Biochemist: The site on this DUF5675 domain-containing protein includes an alanine-rich helix bordered by arginines and lysines. How does a binder cover such small nonpolar side chains while accommodating the charges around them?

The target sequence is MVLEIVRFKEIDDMTLGRFVLRDGEREVLKGYTCEPAGPDTTQSGMDRRIPQGQYQIAWHESSKFRARLPLLYNEQVPKSRCILIHAGNTGSNTEGCVLLGSSLGTHGVKDSRAALSALLATVKGQEFIVKIKNEIER

The starting minibinder, 80 residues long, is DEEEEFLEELFGKYFEEAEDEEDLNDLLNVLAMHDSKLARRIDKKLKRAWKRGGGRLSRKEKKKFARVFVDFFKNLLKNQ

Backbone model:
């Protein structure tokens, strides 16, 4: 399965996107994302979004969120950045993590717990690919 | 089986941690994206149970409603 994220807007200190989870050519889930604002960066401690591109996932046991969550990594963004997909409605102050929601809210996304639960329920602990593309208009 | 146990734990936890009607609506909104007819039916039953319980669900009701989502997601990819 492939989780495709298209970032479409930067507002305040956040980046908004759309996601689609695909199984082959089938769209099995869709919704919205929220991340910190750009520019894209590989550096930790900047509270900025990770670079567009393709990511692998590793399953990470998070005591903070009391859940087993997808951790994104690739050649440019090591696992040590600890970039998780996790629940939350506002994309700022996440150290570059990716939030999911079923709809957009005033300050990010809405229904983040439910959207994350749907992703976890669909992938069922299996590995998947994340693809992120910037389509933010100036 | 192991998939079912995973889903039961996931949605069991969701309903145990639900604090208000909006948490329930959020999950129903996800369901509605895939099966609006089922979502409407479950919405009626869930909100009736929530109001009857004075803003909460009984332990039996939590398990009953969690089962709906377990069954839905267990079969999501199989009906493709």
């Amino acid at each position: 399965m492939v989780l495709e994220i298209v970032r479409f807007k930067e507002i305040d200190d956040m980046t908004l996107g759309r996601f689609v989870l695909r199984d082959g050519e089938r769209e099995v889930l869709k919704g919205y994302t929220c991340e910190p604002a750009g520019p894209d960066t590989t550096q930790s401690g900047m509270d900025r979004r990770i670079p567009q591109g393709q990511y692998q996932i590793a399953w990470h046991e998070s005591s903070k969120f009391r859940a087993r969550l997808p951790l994104l990594y690739n050649e440019q963004v090591p696992k040590s950045r600890c970039i998780l997909i996790h629940a939350g409605n506002t994309g700022s102050n996440t150290e570059g993590c990716v939030l999911l929601g079923s709809s957009l809210g005033t300050h990010g996304v809405k229904d983040s717990r439910a959207a994350l639960s749907a992703l976890l329920a669909t992938v069922k602990g299996q590995e998947f690919i994340v693809k992120i593309k910037n389509e933010i208009e100036r | 089986d192991e998939e079912e146990e995973f889903l039961e734990e996931l949605f069991g936890k969701y309903f145990e941690e639900a604090e208000d009607e909006e948490d329930l609506n959020d999950l129903l909104n996800v369901l509605a994206m895939h099966d609006s007819k089922l979502a409407r039916r479950i919405d009626k039953k869930l909100k009736r149970a929530w109001k009857r319980g004075g803003g909460r669900l009984s332990r039996k009701e939590k398990k009953k409603f969690a089962r709906v989502f377990v069954d839905f997601f267990k079969n999501l990819l199989k009906n493709q």

Structural biologist: Mainly with its first two helices, supported by the fourth. All structures and binding changes here are computed predictions, with no measurement to confirm them. Each round mutates the binder and compares it with the running best, initially the starting design.

Biochemist: What happens with F6L and Q80I?

Structural biologist: Phe6, in the first helix, rests on the target's Leu120 and Lys124, while terminal Gln80 grazes its Arg26. The pair is expected to hurt badly. No reliable pose emerges. Losing the ring may leave a gap, though neither mutation is tested alone.

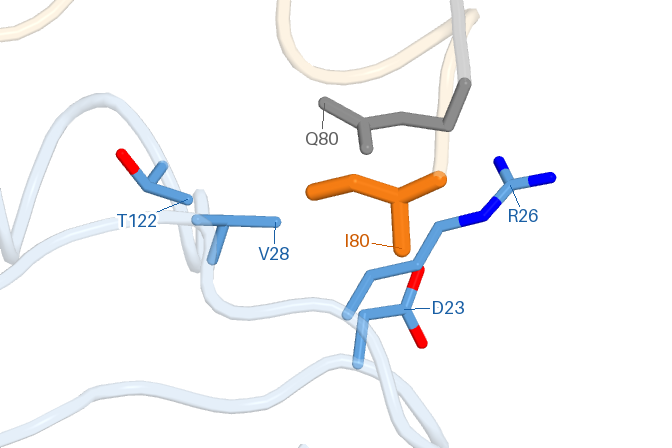
Q80I overlaid on the earlier pose near target Asp23, Arg26, Val28 and Thr122, with the old side chain gray, the new orange and the target's residues blue. These views use one predicted model apiece and draw its polar contacts as dashes; the discussion ignores those that don't recur across predictions.

Biochemist: And Y14M?

Structural biologist: Tyr14, further along that helix, lies against the target's Arg113 and Ala114, with a backbone hydrogen bond to the arginine. This mutation is expected to help, and becomes the running best. Met14 sits on target Ser117, and binder Phe6 gains target Trp59 and Gly125. Binder Asp26 leaves the like-charged target Asp111 and replaces binder Glu17 in a salt bridge to Arg113. A slimmer, flexible side chain may let the helices settle better.

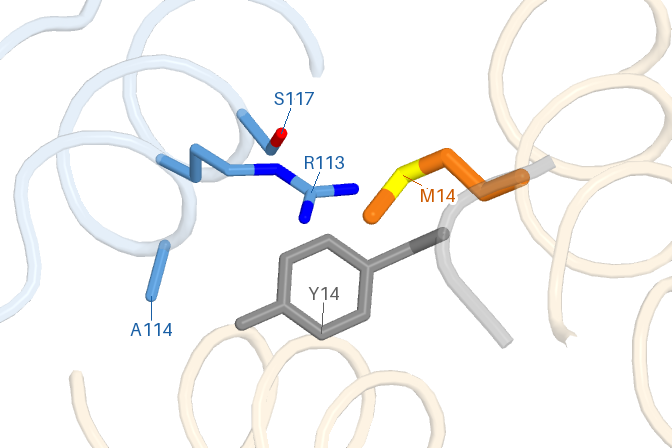
Y14M with target Arg113, Ala114 and Ser117.

Biochemist: What about L7S with L10Q?

Structural biologist: Both first-helix leucines cover the target's Ala121, with Leu7 also reaching its Lys124 and Leu10 its Leu120. Binding is expected to suffer greatly, and the model cannot place the binder confidently. Polar side chains probably cover this greasy patch poorly.

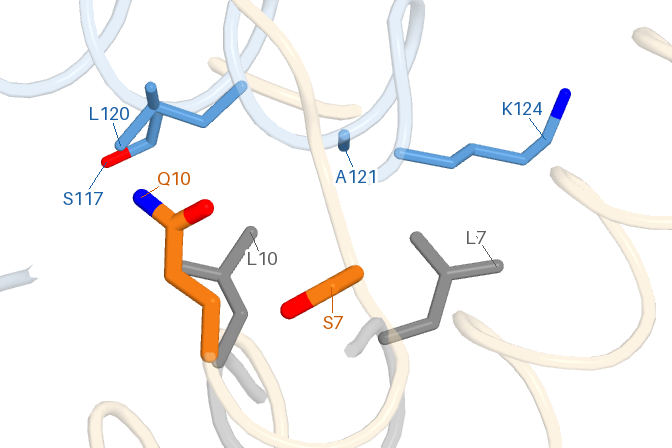
L7S and L10Q overlaid on the earlier pose, with target Ser117, Leu120, Ala121 and Lys124.

Biochemist: How does L7F fare?

Structural biologist: It changes that same leucine on target Ala121 and Lys124, and is expected to hurt severely. There is no dependable pose. Phenylalanine is also hydrophobic, so shape seems to matter: a rigid ring may not fit.

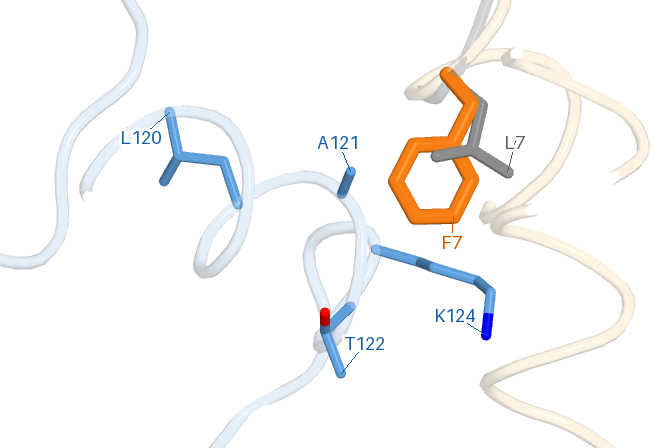
L7F overlaid on the earlier pose, with target Leu120, Ala121, Thr122 and Lys124.

Biochemist: What does E17Q do?

Structural biologist: Glu17, in the first helix, now forms a salt bridge with the target's Arg66. Little change is expected, so the running best stands. Gln17 only brushes the arginine, and binder Lys13 loses its hydrogen bond to that residue's backbone. Water may compete for these interactions, making them worth little.

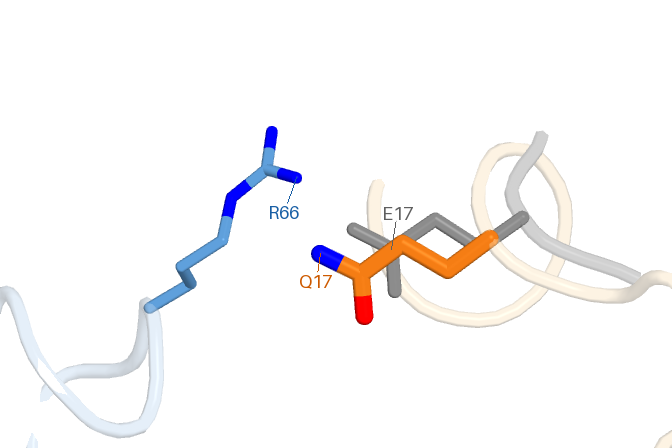
E17Q with target Arg66.

Biochemist: And E3D with F73W?

Structural biologist: Glu3 lies along the target's Lys124 and Gln126. Phe73, in the fourth helix, touches its Ala121 and makes a backbone hydrogen bond to Lys124. Together the mutations are expected to hurt a great deal, leaving no trustworthy pose. Tryptophan may crowd the site, or aspartate may fall short.

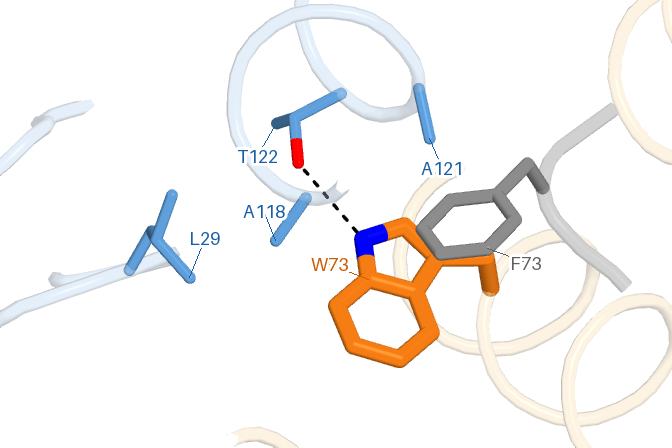
F73W with target Leu29, Ala118, Ala121 and Thr122.

Biochemist: What comes of K13W and V30M?

Structural biologist: Lys13 hydrogen-bonds to the backbone of target Arg66, despite their like charges. Val30, in the second helix, covers target Ala114, Ser117 and Ala118. A large loss of binding is expected. Trp13 leans on Arg66 without that bond, Met30 keeps valine's partners, and binder Phe6 and Met33 lose target Trp59 and Ala118, respectively. The added bulk may unsettle neighboring contacts.

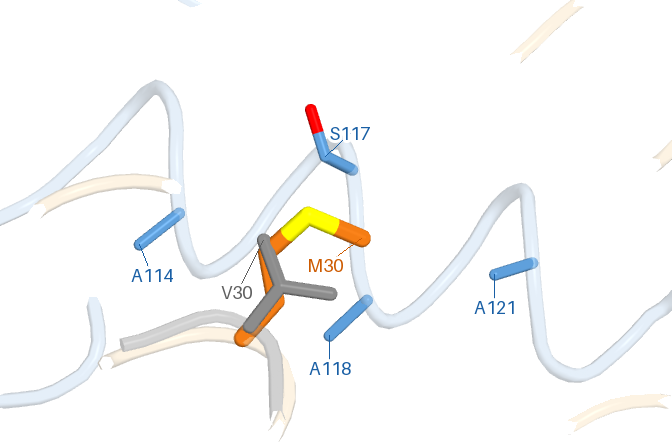
V30M with target Ala114, Ser117, Ala118 and Ala121.

Biochemist: How about F6Y with L77F?

Structural biologist: Phe6 touches the target's Trp59, Leu120, Lys124 and Gly125, and Leu77, in the binder's tail, meets its Met1 and Val28. This is expected to make little difference and is not kept. Tyr6 retains only Lys124 and Gly125, while Phe77 reaches target Arg26, Val28 and Thr122. Losses and gains may cancel.

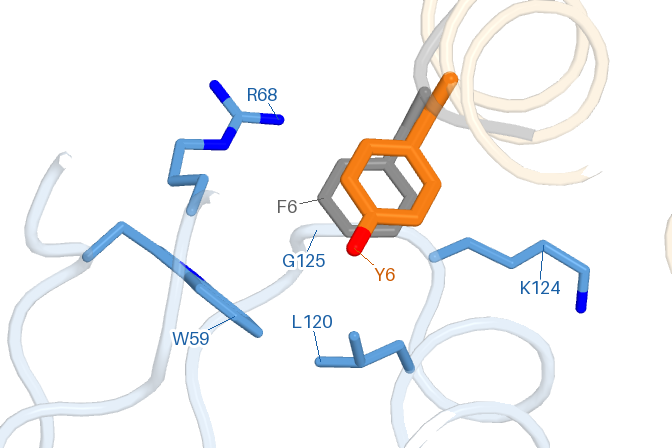
F6Y with target Trp59, Arg68, Leu120, Lys124 and Gly125.

Biochemist: And L7M with V30N?

Structural biologist: Leu7 sits on target Ala121 and Lys124, and Val30 on target Ala114, Ser117 and Ala118. The combination is expected to hurt heavily, with no convincing pose. An amide against alanine methyl groups could be costly, as could losing leucine's branched shape.

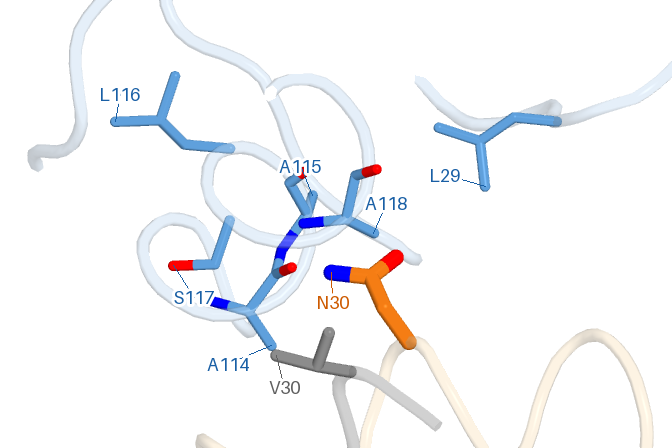
V30N overlaid on the earlier pose, with target Leu29, Ala114, Ala115, Leu116, Ser117 and Ala118.

Biochemist: What about N29T and M33F?

Structural biologist: Both are in the second helix. Asn29 skims the target's Asp111 and Ala114, and Met33 contacts its Leu29, Ser102, Ala115 and Ala118. These are expected to help, and both join the running best. Thr29 settles onto Ala114, and Phe33 keeps methionine's partners, although binder Asp26 is back near Asp111. Threonine's methyl and a broad ring plausibly cover the alanines better, but their contributions cannot be separated.

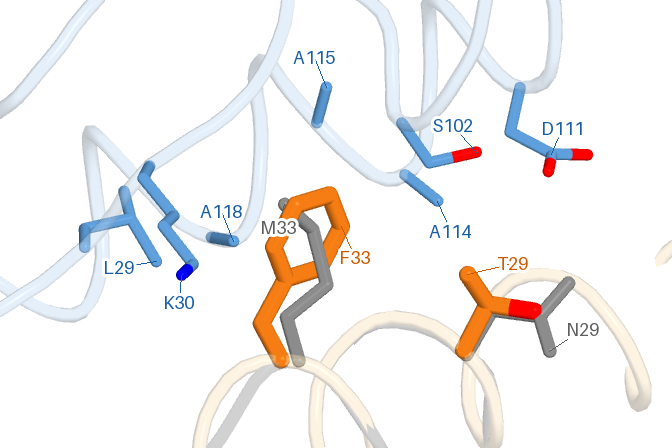
N29T and M33F with target Leu29, Lys30, Ser102, Asp111, Ala114, Ala115 and Ala118.

Biochemist: What happens with F6W and V30M?

Structural biologist: Phe6 now touches target Trp59, Arg68, Leu120, Lys124 and Gly125, while Val30 still covers Ala114, Ser117 and Ala118. Binding is expected to stay about level, so neither is retained. Trp6 keeps similar surroundings and hydrogen-bonds to Leu120's backbone, and Met30 keeps valine's partners. Methionine looks tolerable here, which casts suspicion on K13W in its earlier pairing.

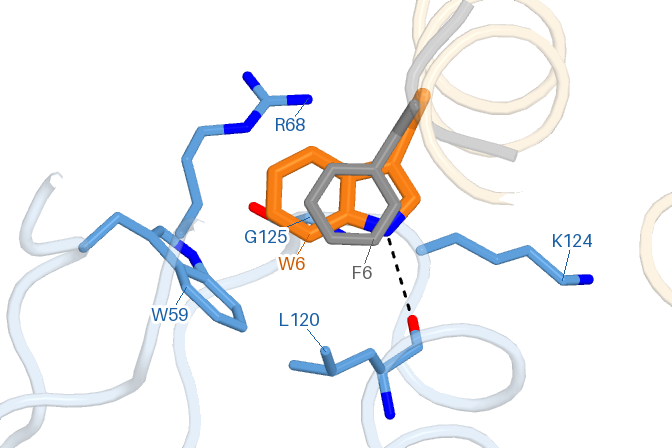
F6W with target Trp59, Arg68, Leu120, Lys124 and Gly125.

Biochemist: And D26V with H34F?

Structural biologist: In the second helix, Asp26 sits near the target's negative Asp111, while His34 hydrogen-bonds to its Thr122 and the backbone of its Val28. The pair is expected to help and is carried forward. Val26 rests against target Arg113 and Ala114, and Phe34 against target Leu29 and Ala118. Relieving repulsion and adding nonpolar contact together seem to outweigh the lost hydrogen bonds.

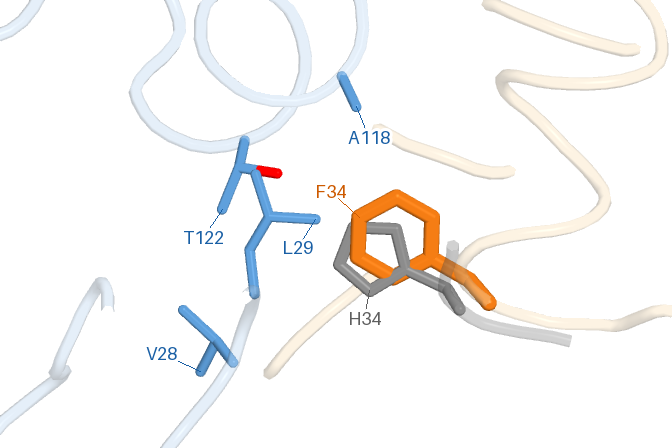
H34F with target Val28, Leu29, Ala118 and Thr122.

Biochemist: How do K13Y and V70F fare?

Structural biologist: Lys13 bonds to the backbone of target Arg66, and Val70, in the fourth helix, has no lasting target contact. They are expected to hurt. Tyr13 lies against Arg66 without the bond, and Phe70 stays off the target. A ring may suit position 13 poorly, though Phe70 could disturb the binder's own packing.

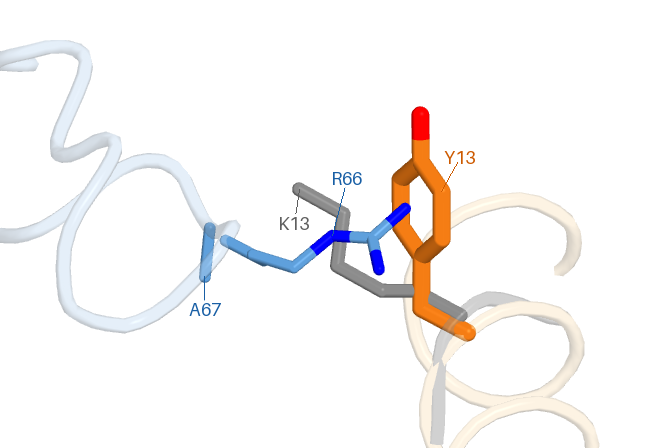
K13Y with target Arg66 and Ala67.

Biochemist: What about F11L with F33Y?

Structural biologist: Phe11, in the first helix, touches target Ala121. Phe33 spans target Leu29, Ser102, Ala114, Ala115 and Ala118. This round is expected to hurt sharply, and no pose is credible. Tyrosine might bury an unpaired hydroxyl, or leucine might underfill the space at 11.

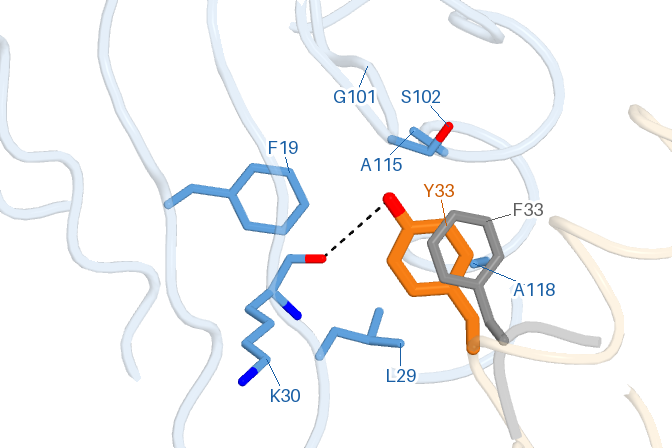
F33Y with target Phe19, Leu29, Lys30, Gly101, Ser102, Ala115 and Ala118.

Biochemist: And E17D with L76Y?

Structural biologist: Glu17 pairs with target Arg66, and Leu76, near the binder's tail, just grazes target Thr122 and Lys124. The expected effect is negligible, and the running best holds. Asp17 preserves the salt bridge, while Tyr76 finds no stable partner. Both positions appear peripheral.

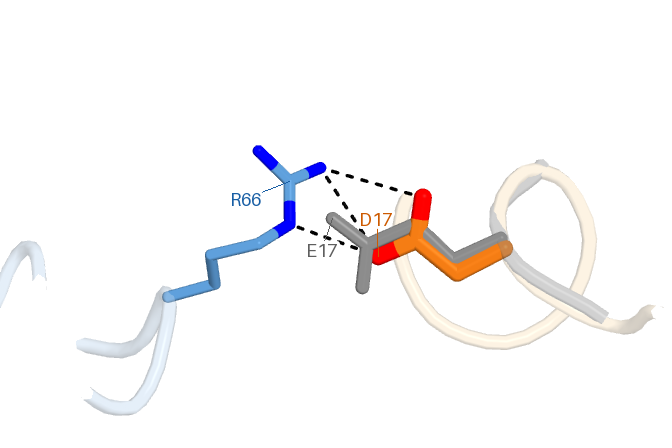
E17D with target Arg66.

Biochemist: What do F11T and E17L do?

Structural biologist: They replace the ring on target Ala121 and the acid paired with target Arg66. That is expected to hurt greatly, and the binder's placement becomes uncertain. Since Glu17 could lose its charge harmlessly before, shrinking Phe11 is the likelier cause, though this is not isolated.

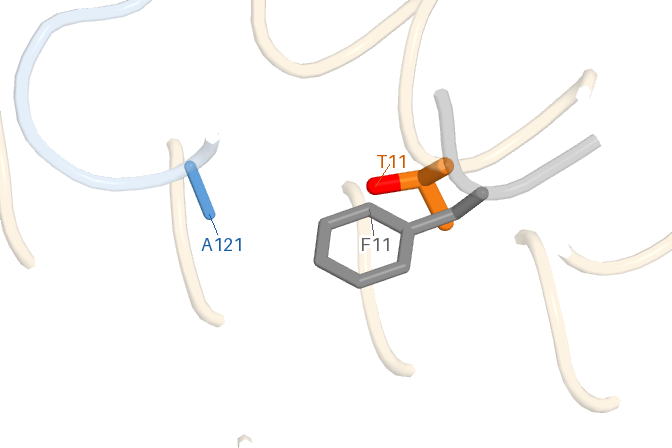
F11T overlaid on the earlier pose, with target Ala121.

Biochemist: How about K37R?

Structural biologist: Lys37, in the third helix, makes no sustained contact with the target. The swap is expected to be neutral and is left out. Arg37 makes none either, and keeps the same charge.

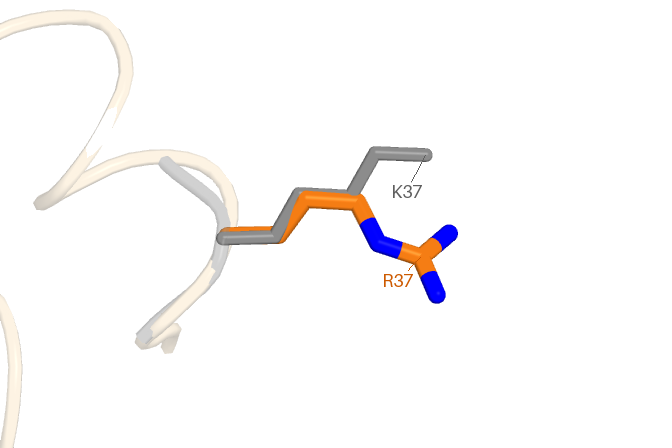
K37R, with no target residue close enough to be drawn.

Biochemist: And E17D with V68L?

Structural biologist: Glu17 has its salt bridge to target Arg66, while Val68, in the fourth helix, is off the interface. No real change is expected, and neither is adopted. Asp17 keeps the bridge and Leu68 stays clear of the target. Binder Lys13 again loses its hydrogen bond, so that bond alone probably cannot explain the results with rings at 13.

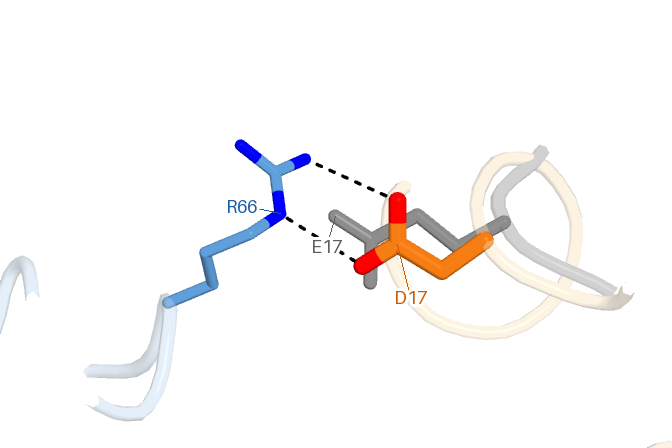
E17D with target Arg66.

Biochemist: What about F34Q with F73W?

Structural biologist: Phe34 covers target Leu29 and Ala118, and Phe73 touches target Ala121, with a backbone bond to Lys124. These are expected to hurt considerably, and no reliable pose remains. Glutamine may forfeit nonpolar contact, but Trp73 features in another large loss and is also suspect.

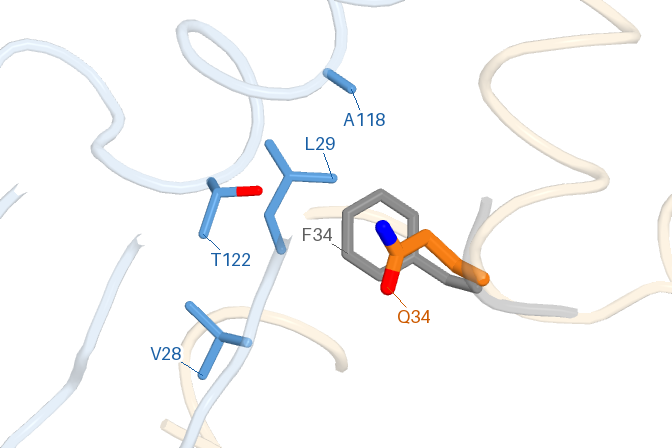
F34Q overlaid on the earlier pose, with target Val28, Leu29, Ala118 and Thr122.

Biochemist: Which design comes out best overall?

Structural biologist: The one carrying Y14M, D26V, N29T, M33F and H34F. It has a confidently modeled interface and is predicted to bind far better than the start.

Its sequence is DEEEEFLEELFGKMFEEAEDEEDLNVLLTVLAFFDSKLARRIDKKLKRAWKRGGGRLSRKEKKKFARVFVDFFKNLLKNQ

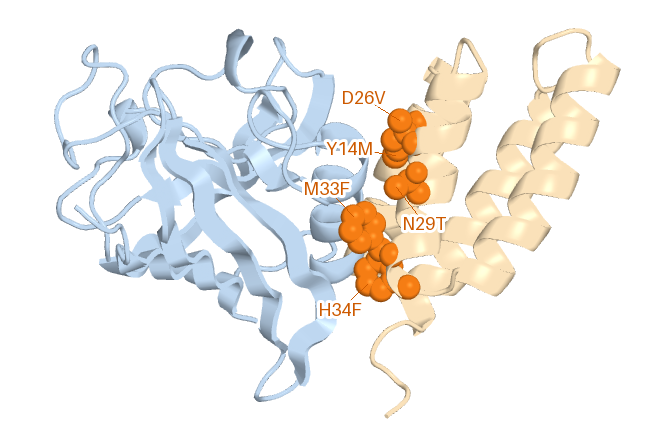
The final complex, with the target pale blue, the binder pale orange and side chains that differ from the start as orange spheres.

Biochemist: So what does this target want from a binder?

Structural biologist: The predictions favor close-fitting nonpolar cover along the target helix from Ala114 to Ala121. On the binder, that means Leu7, Leu10, Phe11 and Phe73 around target Ala121, an aromatic ring at 6 beside target Lys124, and flexible Met14 over target Ser117. In the second helix, they favor Val26, Thr29 and Val30 over target Ala114, with Phe33 and Phe34 against target Leu29 and Ala118.

At the rim, binder Asp23 keeps a salt bridge to target Arg113, though it is never varied, while the charge at 17 seems dispensable. The clearest thing to avoid is phenylalanine at 7. From paired mutations, and so less certainly, the predictions also disfavor polar replacements in the nonpolar patch, smaller side chains at 6 or 11, rings at 13, tryptophan at 73 and an acid facing target Asp111.